The target was a bacterial tRNA-specific adenosine deaminase.

Target sequence: MDFTYFMELAFREARKAFEAGEVPVGAVVLDASSHVVGRGYNQVETLSDATAHAEIIALTAAMATLGNKYLNDCTLVVTLEPCPMCAGAIVNAKVGRVVFGAYDPKMGAAGSVLNVTGCRALNHQPEVFGGIMEARAQGLLQDFFAELRRKVR

Starting minibinder sequence: DRITVDRLVRLVARGLRRPYGVRDVTLEEVRAILQEALDDPRLERGPANRREGREVLRRVARGEMTVEEFRRVESRMVSFFYRRLEARRAR

The predicted pose of the binder on its target:
């Protein structure tokens, strides 16, 4: 499976977030046959909901599409390292694999700040692959915050 | 059974080639990164994934890690090498 191709799909979602004035994080969920079964982009400001992260939206959609509360054979592809909340959701949904772009030195819970996805005390640990197109993911975030600073000033 | 340094190097190279698409990675590059990581005391400071990456390499070098234990951390180890390969090639 080519992680770069599926990360491009996550970037398309991230661009929707950027265009909506949201932190540009995008996610897709793939089934075992590499079909997209869920997608999401950050909507925290749009929905006035601090939990409306791309990952939560994409996972919810995938579970609805498949009719399953568990995503054991699915891959979550997300442009930014999951935070503690989303890492917990990944564990709860028993997601088989997580692929992420940029590492998050402030909130990353797949190894940067915490290792929730690799916590052996929990009942599930996904495979985790990070750094896919990291420079591009970092650049998109930097562009967003630079644009936000201009609008505030 | 115990995982050897040679087997770790081959598994990491495979993971760099297939999931990450780094088709031209050599075993020599992977060994160089392993050696650099073992010799770099700065990896004991900072993010948890950096500390984990070095600790896994030390345990494998000492013959202290089983194949089953390595399998649980394998994807994160490939990610550890990927970041360092990218940095190395940018020099």
């Amino acid at each position: 499976m080519d992680f770069t191709y599926f990360m491009e799909l996550a970037f398309r979602e991230a661009r929707k977030a950027f265009e909506a004035g949201e932190v540009p994080v995008g996610a897709v969920v793939l089934d075992a046959s590499s079909h997209v079964v869920g997608r999401g982009y950050n909507q925290v400001e749009t929905l006035s909901d601090a939990t409306a992260h791309a990952e939560i939206i994409a996972l919810t959609a995938a579970m609805a599409t498949l009719g399953n509360k568990y995503l054991n054979d699915c891959t979550l592809v997300v442009t930014l390292e999951p935070c503690p909340m989303c890492a917990g959701a990944i564990v709860n949904a028993k997601v088989g694999r997580v692929v992420f772009g940029a590492y998050d030195p402030k909130m990353g819970a797949a190894g940067s700040v915490l290792n929730v996805t690799g916590c052996r005390a929990l009942n599930h640990q996904p495979e985790v692959f990070g750094g896919i197109m990291e420079a591009r993911a970092q650049g998109l975030l930097q562009d967003f915050f630079a644009e936000l600073r201009r609008k505030v000033r | 059974d115990r995982i050897t340094v040679d087997r770790l190097v081959r598994l990491v190279a495979r993971g760099l080639r297939r999931p990450y698409g780094v088709r031209d990675v050599t075993l020599e590059e992977v060994r160089a990164i392993l050696q650099e990581a073992l010799d770099d005391p700065r990896l004991e400071r900072g993010p948890a994934n950096r500390r984990e990456g070095r600790e896994v390499l030390r345990r494998v070098a000492r013959g202290e890690m089983t194949v089953e234990e390595f399998r649980r951390v394998e994807s994160r180890m490939v990610s550890f090498f990927y970041r360092r390969l990218e940095a190395r090639r940018a020099r």

All structures and binding outcomes here came from computation, not from measurement.

In trial 1, once P19F was introduced, the binder was predicted to bind far more tightly. Pro19, in the binder's first helix, had rested against the target's Phe3 and Phe129, and Phe19 kept those partners. An aromatic ring probably covered this hydrophobic pair more fully than the compact proline could. Elsewhere, binder Arg76 gained contact with target Val128, while binder Tyr82 drew back from target Gly131. This variant became the running best.

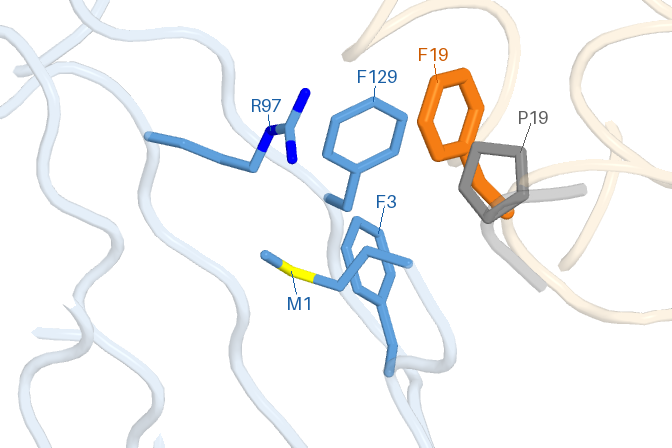
P19F is shown near target Phe3 and Phe129, with the old side chain in gray, the new one in orange and target residues in blue. Here and below, any dashes link polar atoms that lie close in one sampled model; a bond that most other predictions lack is treated as absent in the text.

In trial 2, the prediction for F19V placed it below the running best. Valine still touched the target's Phe3 and Phe129, but its short, branched side chain presumably buried less of their surface. Hydrophobic character alone seemed insufficient, and the binder kept Phe19.

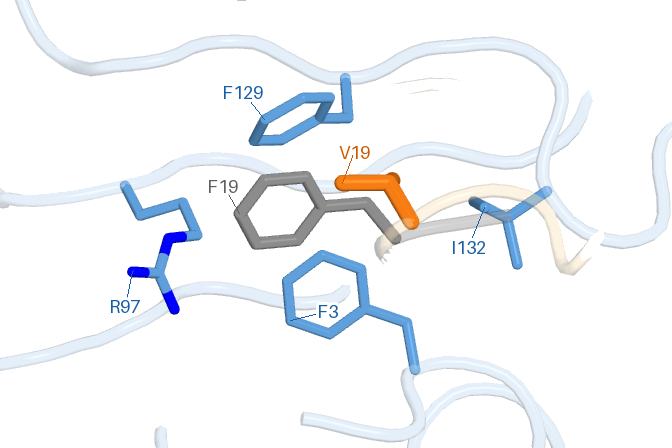
F19V is shown with target Phe3, Arg97, Phe129 and Ile132.

When the binder took on R10E in trial 3, its predicted engagement with the target was essentially preserved. Neither arginine nor glutamate at this first-helix position made a lasting target contact, which may be why reversing the charge mattered so little. The mutation was not kept.

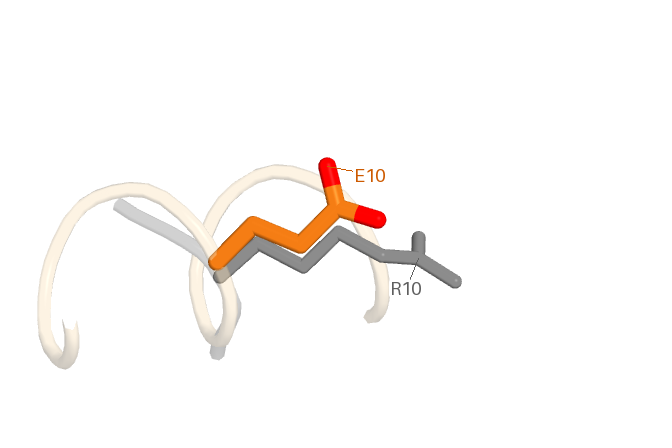
R10E is shown, with no target residue near enough to draw.

In trial 4, the form carrying F19M and R83V performed far worse than the running best in the model. Binder Phe19 had lain against target Phe3 and Phe129, while Arg83, in the binder's fourth helix, had touched target Tyr103 and formed a salt bridge with target Glu134. The variant could not be placed reliably on the target, so its contacts were unknown. Losing the ring, the charge or both could have been responsible, and both mutations were dropped.

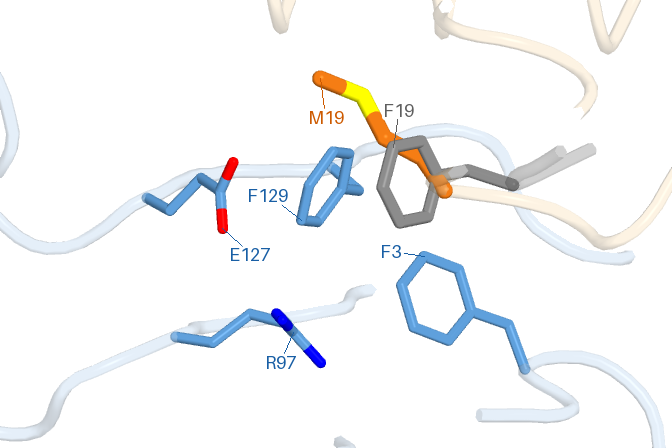
F19M is shown with target Phe3, Arg97, Glu127 and Phe129.

Given A48V and F70Y in trial 5, the model expected improved binding. Ala48, in the binder's third helix, had hydrogen-bonded backbone to backbone with target Gly111, and Val48 extended that pairing to target Ser112. Valine's side chain cannot make such bonds, but its branching may have held the main chain in a suitable shape. Binder position 70, in the fourth helix, had no steady target contact with either side chain, though its contribution could not be separated out. The binder lost some packing, of Tyr20 on target Gly130 and of Arg76 on target Val128. Both mutations entered the running best.

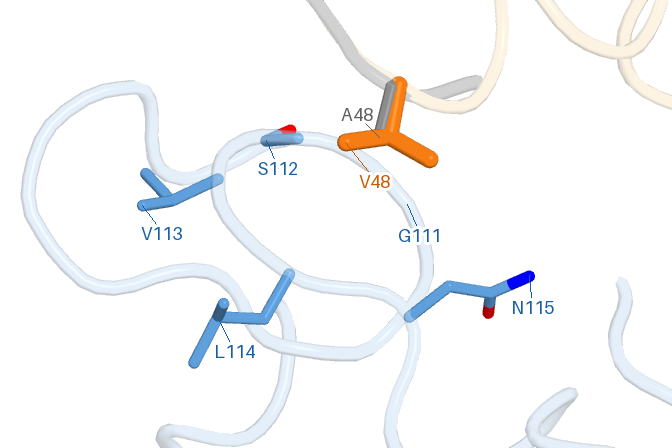
A48V is shown beside the target loop from Gly111 to Asn115.

The call for F19W with S79N, in trial 6, was that predicted binding was sharply down. Binder Trp19 stayed on target Phe129 but lost target Phe3, suggesting that the larger ring fitted poorly. In the binder's fourth helix, Ser79 had hydrogen-bonded to the backbone of target Val128 and Gly130. Asn79 kept the Gly130 bond but exchanged Val128 for target Tyr103. Either disturbance could have caused the decline, and neither mutation was retained.

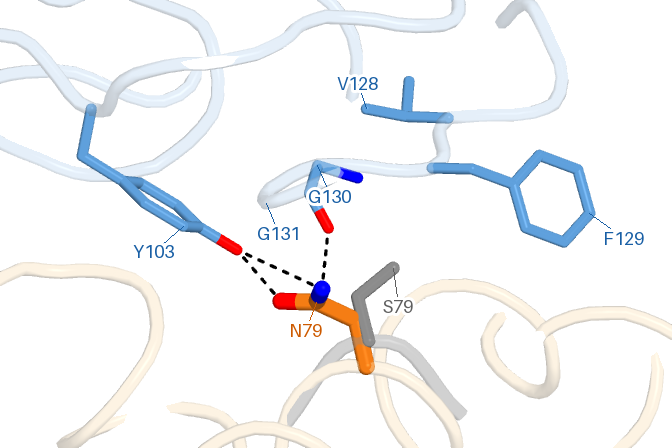
S79N is shown with target Tyr103 and the stretch from Val128 to Gly131.

In trial 7, once R18E, L34F, N49E and E86Q were introduced, the design became a tighter binder in the model. Glu49, in the binder's third helix, kept asparagine's backbone hydrogen bond and packing with target Gly111. Binder Arg18 had only grazed target Met1, and Glu18 had no lasting contact, nor did binder positions 34 and 86 before or after. Meanwhile, binder Glu52 gained a hydrogen bond to target Asn115, and binder Arg83 lost its salt bridge to target Glu134. The new bond may have helped, but no single mutation could be credited. All four were carried into the running best.

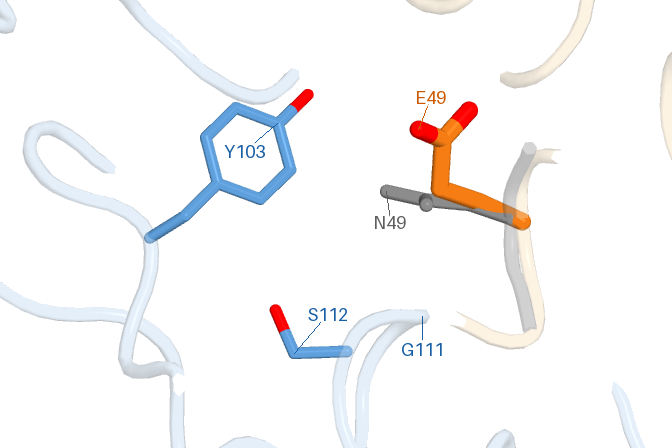
N49E is shown with target Tyr103, Gly111 and Ser112.

In trial 8, the prediction for F19L with R83V placed the pair far below the running best. Binder Leu19 still met target Phe3 and Phe129, even adding a backbone hydrogen bond with Phe3, and binder Val83 still touched target Tyr103. Some new packing appeared elsewhere, although binder Val48 lost its bond to target Ser112. The smaller side chains may have reached the same partners while covering them less well. Both mutations were discarded.

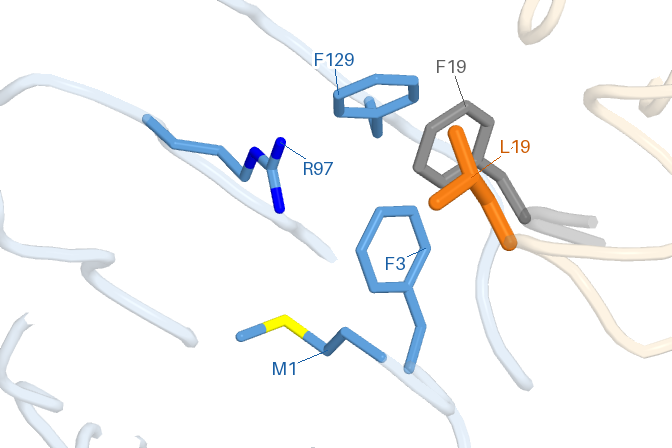
F19L is shown with target Met1, Phe3, Arg97 and Phe129.

When the binder took on R7E, V12I, V48A and E49L in trial 9, its expected engagement was severely impaired. Binder positions 7 and 12 made no steady target contact in either form. Returning to Ala48 removed the backbone bond with target Ser112, mirroring trial 5. Binder Leu49 held on to target Gly111 and added packing against target Tyr103, but binder Glu52 lost its hydrogen bond to target Asn115. A looser hold on this target loop was a plausible cause, and none of the mutations was kept.

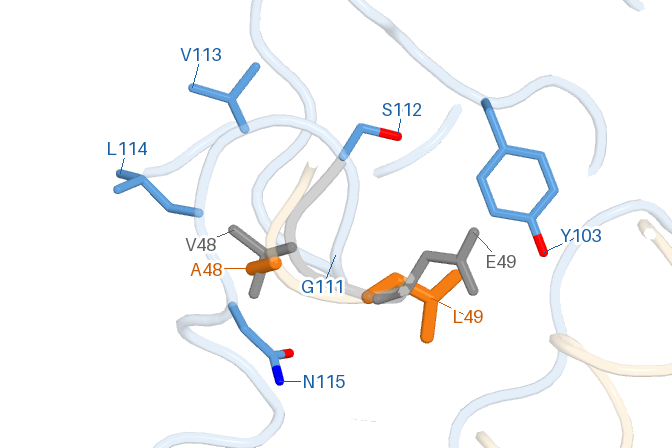
V48A and E49L are shown with target Tyr103 and the loop from Gly111 to Asn115.

In trial 10, the S75Q form was predicted to perform far worse than the running best. Ser75, in the binder's fourth helix, had sat against target Glu127 and Phe129 while hydrogen-bonding to the backbone of target Val128. Glutamine kept the packing but bonded to Glu127 instead, and binder Ser79 also lost its bond to Val128. A small hydroxyl side chain probably let the helix lie close to the target strand in a way the longer glutamine could not. The serine stayed.

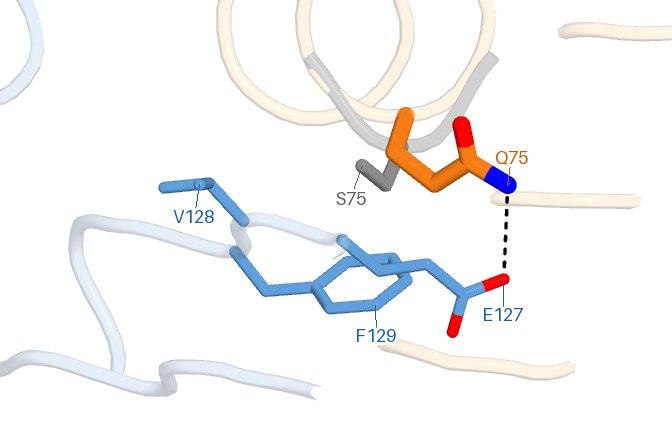
S75Q is shown against target Glu127, Val128 and Phe129.

Given A61E in trial 11, the model expected binding to be about unaltered. This position in the binder's third helix had no persistent target contact as alanine or glutamate. Binder Arg72 came to rest against target Arg120 without evident benefit, and the running best stayed as it was.

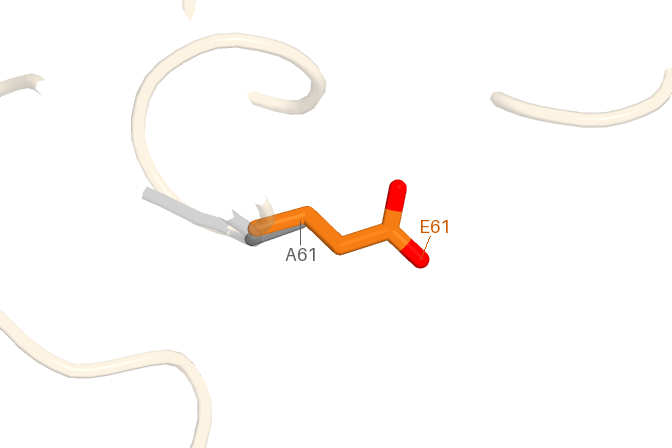
A61E is shown, with no target residue close enough to appear.

For E52S with R83W, in trial 12, the computed call was that binding was far down. Binder Glu52 had both touched and hydrogen-bonded to target Asn115, which serine seemed too short to reach. Binder Trp83 lost the contact that arginine had made with target Tyr103, so offering a ring to an aromatic neighbour did not ensure stacking. Binder Ser79 also lost its bond to target Val128. The cost could not be divided between the mutations, and both were dropped.

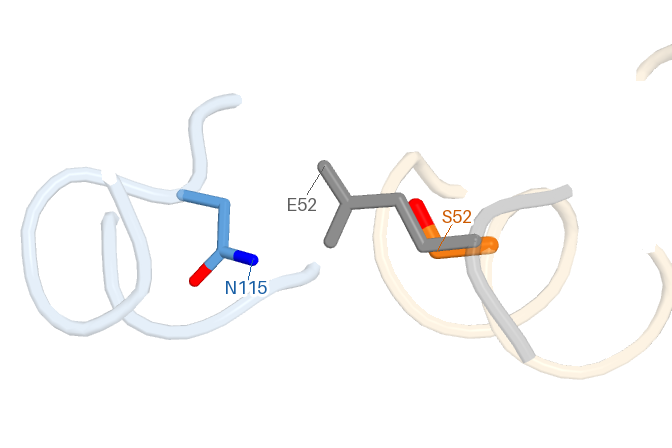
E52S is shown beside target Asn115.

In trial 13, once Y20G was introduced, the design became a far weaker binder by prediction. Tyr20, in the binder's first helix, had lain across target Phe129, Gly130 and Ile132 and hydrogen-bonded to the Gly130 backbone. Glycine gave up all of this and merely brushed target Thr4. Tyrosine's combination of a broad ring and a polar tip appeared well suited to this patch, and glycine may also have loosened the helix. The tyrosine was retained.

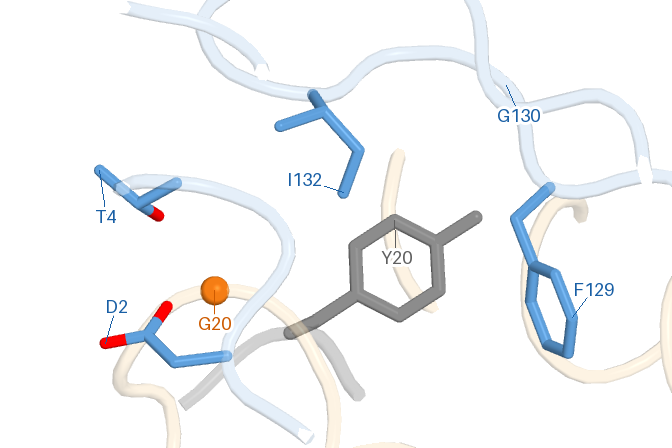
Y20G is shown with target Thr4, Phe129, Gly130 and Ile132.

In trial 14, modelling placed P47T with Y82H below the running best. Thr47, in a binder loop, touched target Ser112 as proline had, and binder position 82 only skimmed target Gly130 and Gly131 with either ring. Binder Val48 gained packing on target Gly111 and Leu114 but lost its backbone bond to Ser112. Proline's rigidity may have supported that bond, although the histidine could also have contributed to the decline. Neither mutation went forward.

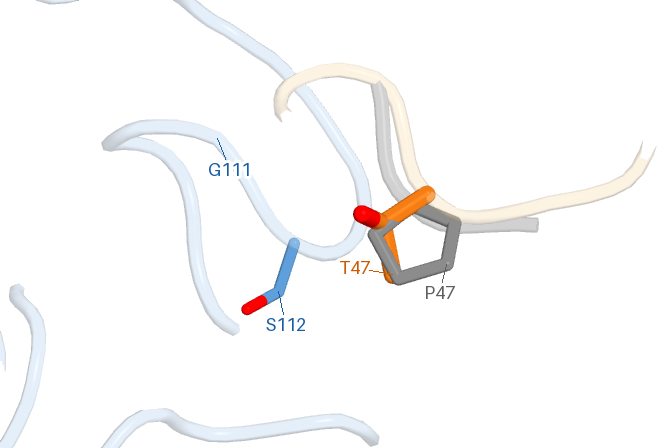
P47T is shown with target Gly111 and Ser112.

When the binder took on E49V in trial 15, its predicted engagement was greatly impaired. Valine kept both the backbone bond and the packing with target Gly111, so the contacts did not explain the result. Glutamate's charge or its greater preference for helices might have mattered. The salt bridge from binder Arg83 to target Glu134 returned, as it had in trials 9, 10 and 13, again without rescuing the variant. The binder kept Glu49.

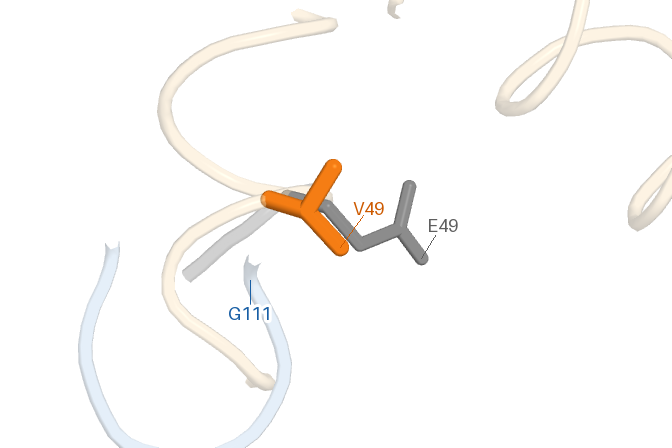
E49V is shown next to target Gly111.

In trial 16, the form with V48Y and E52L was computed to perform far worse than the running best. Binder Tyr48 leaned on target Gly111 and Asn115 and kept the backbone bond to Gly111, but lost the one to target Ser112. Binder Leu52, whose side chain cannot hydrogen-bond, lost contact with Asn115. Binder Arg76 found new bonds to target Ala110 and Asn115, while binder Ser79 lost its bond to target Val128. The new contacts apparently did not make up for the old, and the pair was set aside.

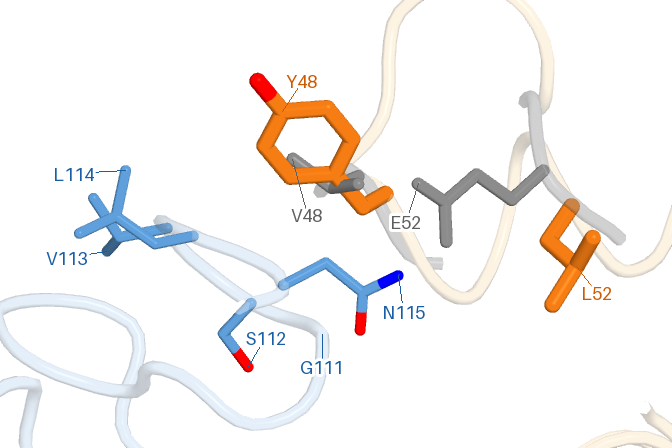
V48Y and E52L are shown along the target loop from Gly111 to Asn115.

Given E49D, E52I, S79E and R83Y in trial 17, the model expected greatly diminished binding. All four binder positions had touched the target: 49 at Gly111, 52 at Asn115, 79 at Val128 and Gly130, and 83 at Tyr103. No dependable bound arrangement emerged, so new contacts could not be read. A long, charged glutamate might have suited the close approach at position 79 poorly, but any of the mutations could have contributed. None was adopted.

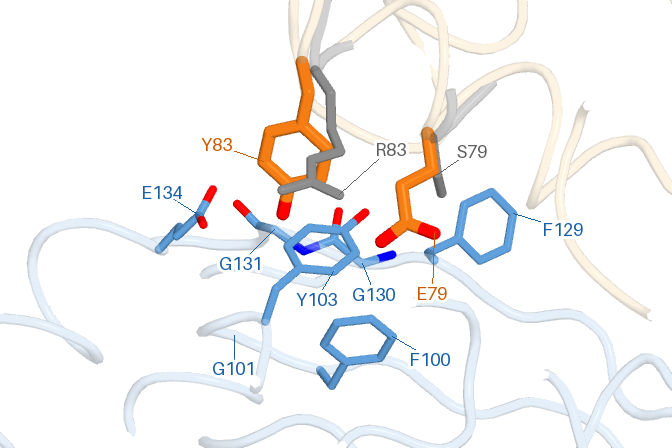
S79E and R83Y are shown with the variant laid onto the earlier design's pose, near target Tyr103, Phe129, Gly130 and Glu134.

The best design overall came from trial 7 and carried R18E, P19F, L34F, A48V, N49E, F70Y and E86Q. It was predicted to bind far better than the starting design, with a confidently modelled interface.

Final sequence: DRITVDRLVRLVARGLREFYGVRDVTLEEVRAIFQEALDDPRLERGPVERREGREVLRRVARGEMTVEEYRRVESRMVSFFYRRLQARRAR

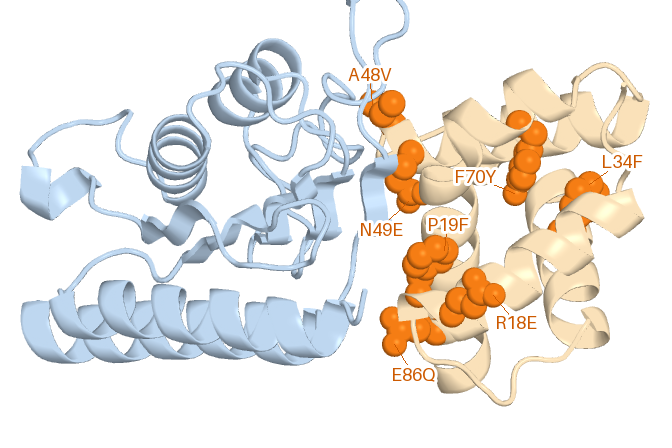
The whole final complex is shown with the target in pale blue, the binder in pale orange and the side chains that differ from the start as orange spheres.

The predictions favored aromatic side chains in the binder's first helix: phenylalanine at position 19 against target Phe3 and Phe129, and tyrosine at 20 across target Phe129, Gly130 and Ile132. In the fourth helix they favored small serines at 75 and 79, hydrogen-bonded to the target backbone at Val128 and Gly130. Arginine at 83 lay against target Tyr103, while its salt bridge appeared dispensable. Along the target loop from Gly111 to Asn115, they favored the binder's rigid Pro47, backbone pairing through Val48 and Glu49, and a Glu52 long and polar enough to bond with Asn115.

Single mutations supported the preferences at binder positions 19, 20, 49 and 75, whereas the others rested on combined changes. The predictions argued against shrinking either aromatic residue, lengthening the serines, putting hydrophobic side chains at 49 or 52, or trading backbone hydrogen bonds for extra packing. The lone charge changes away from the interface, at binder positions 10 and 61, offered no predicted gain.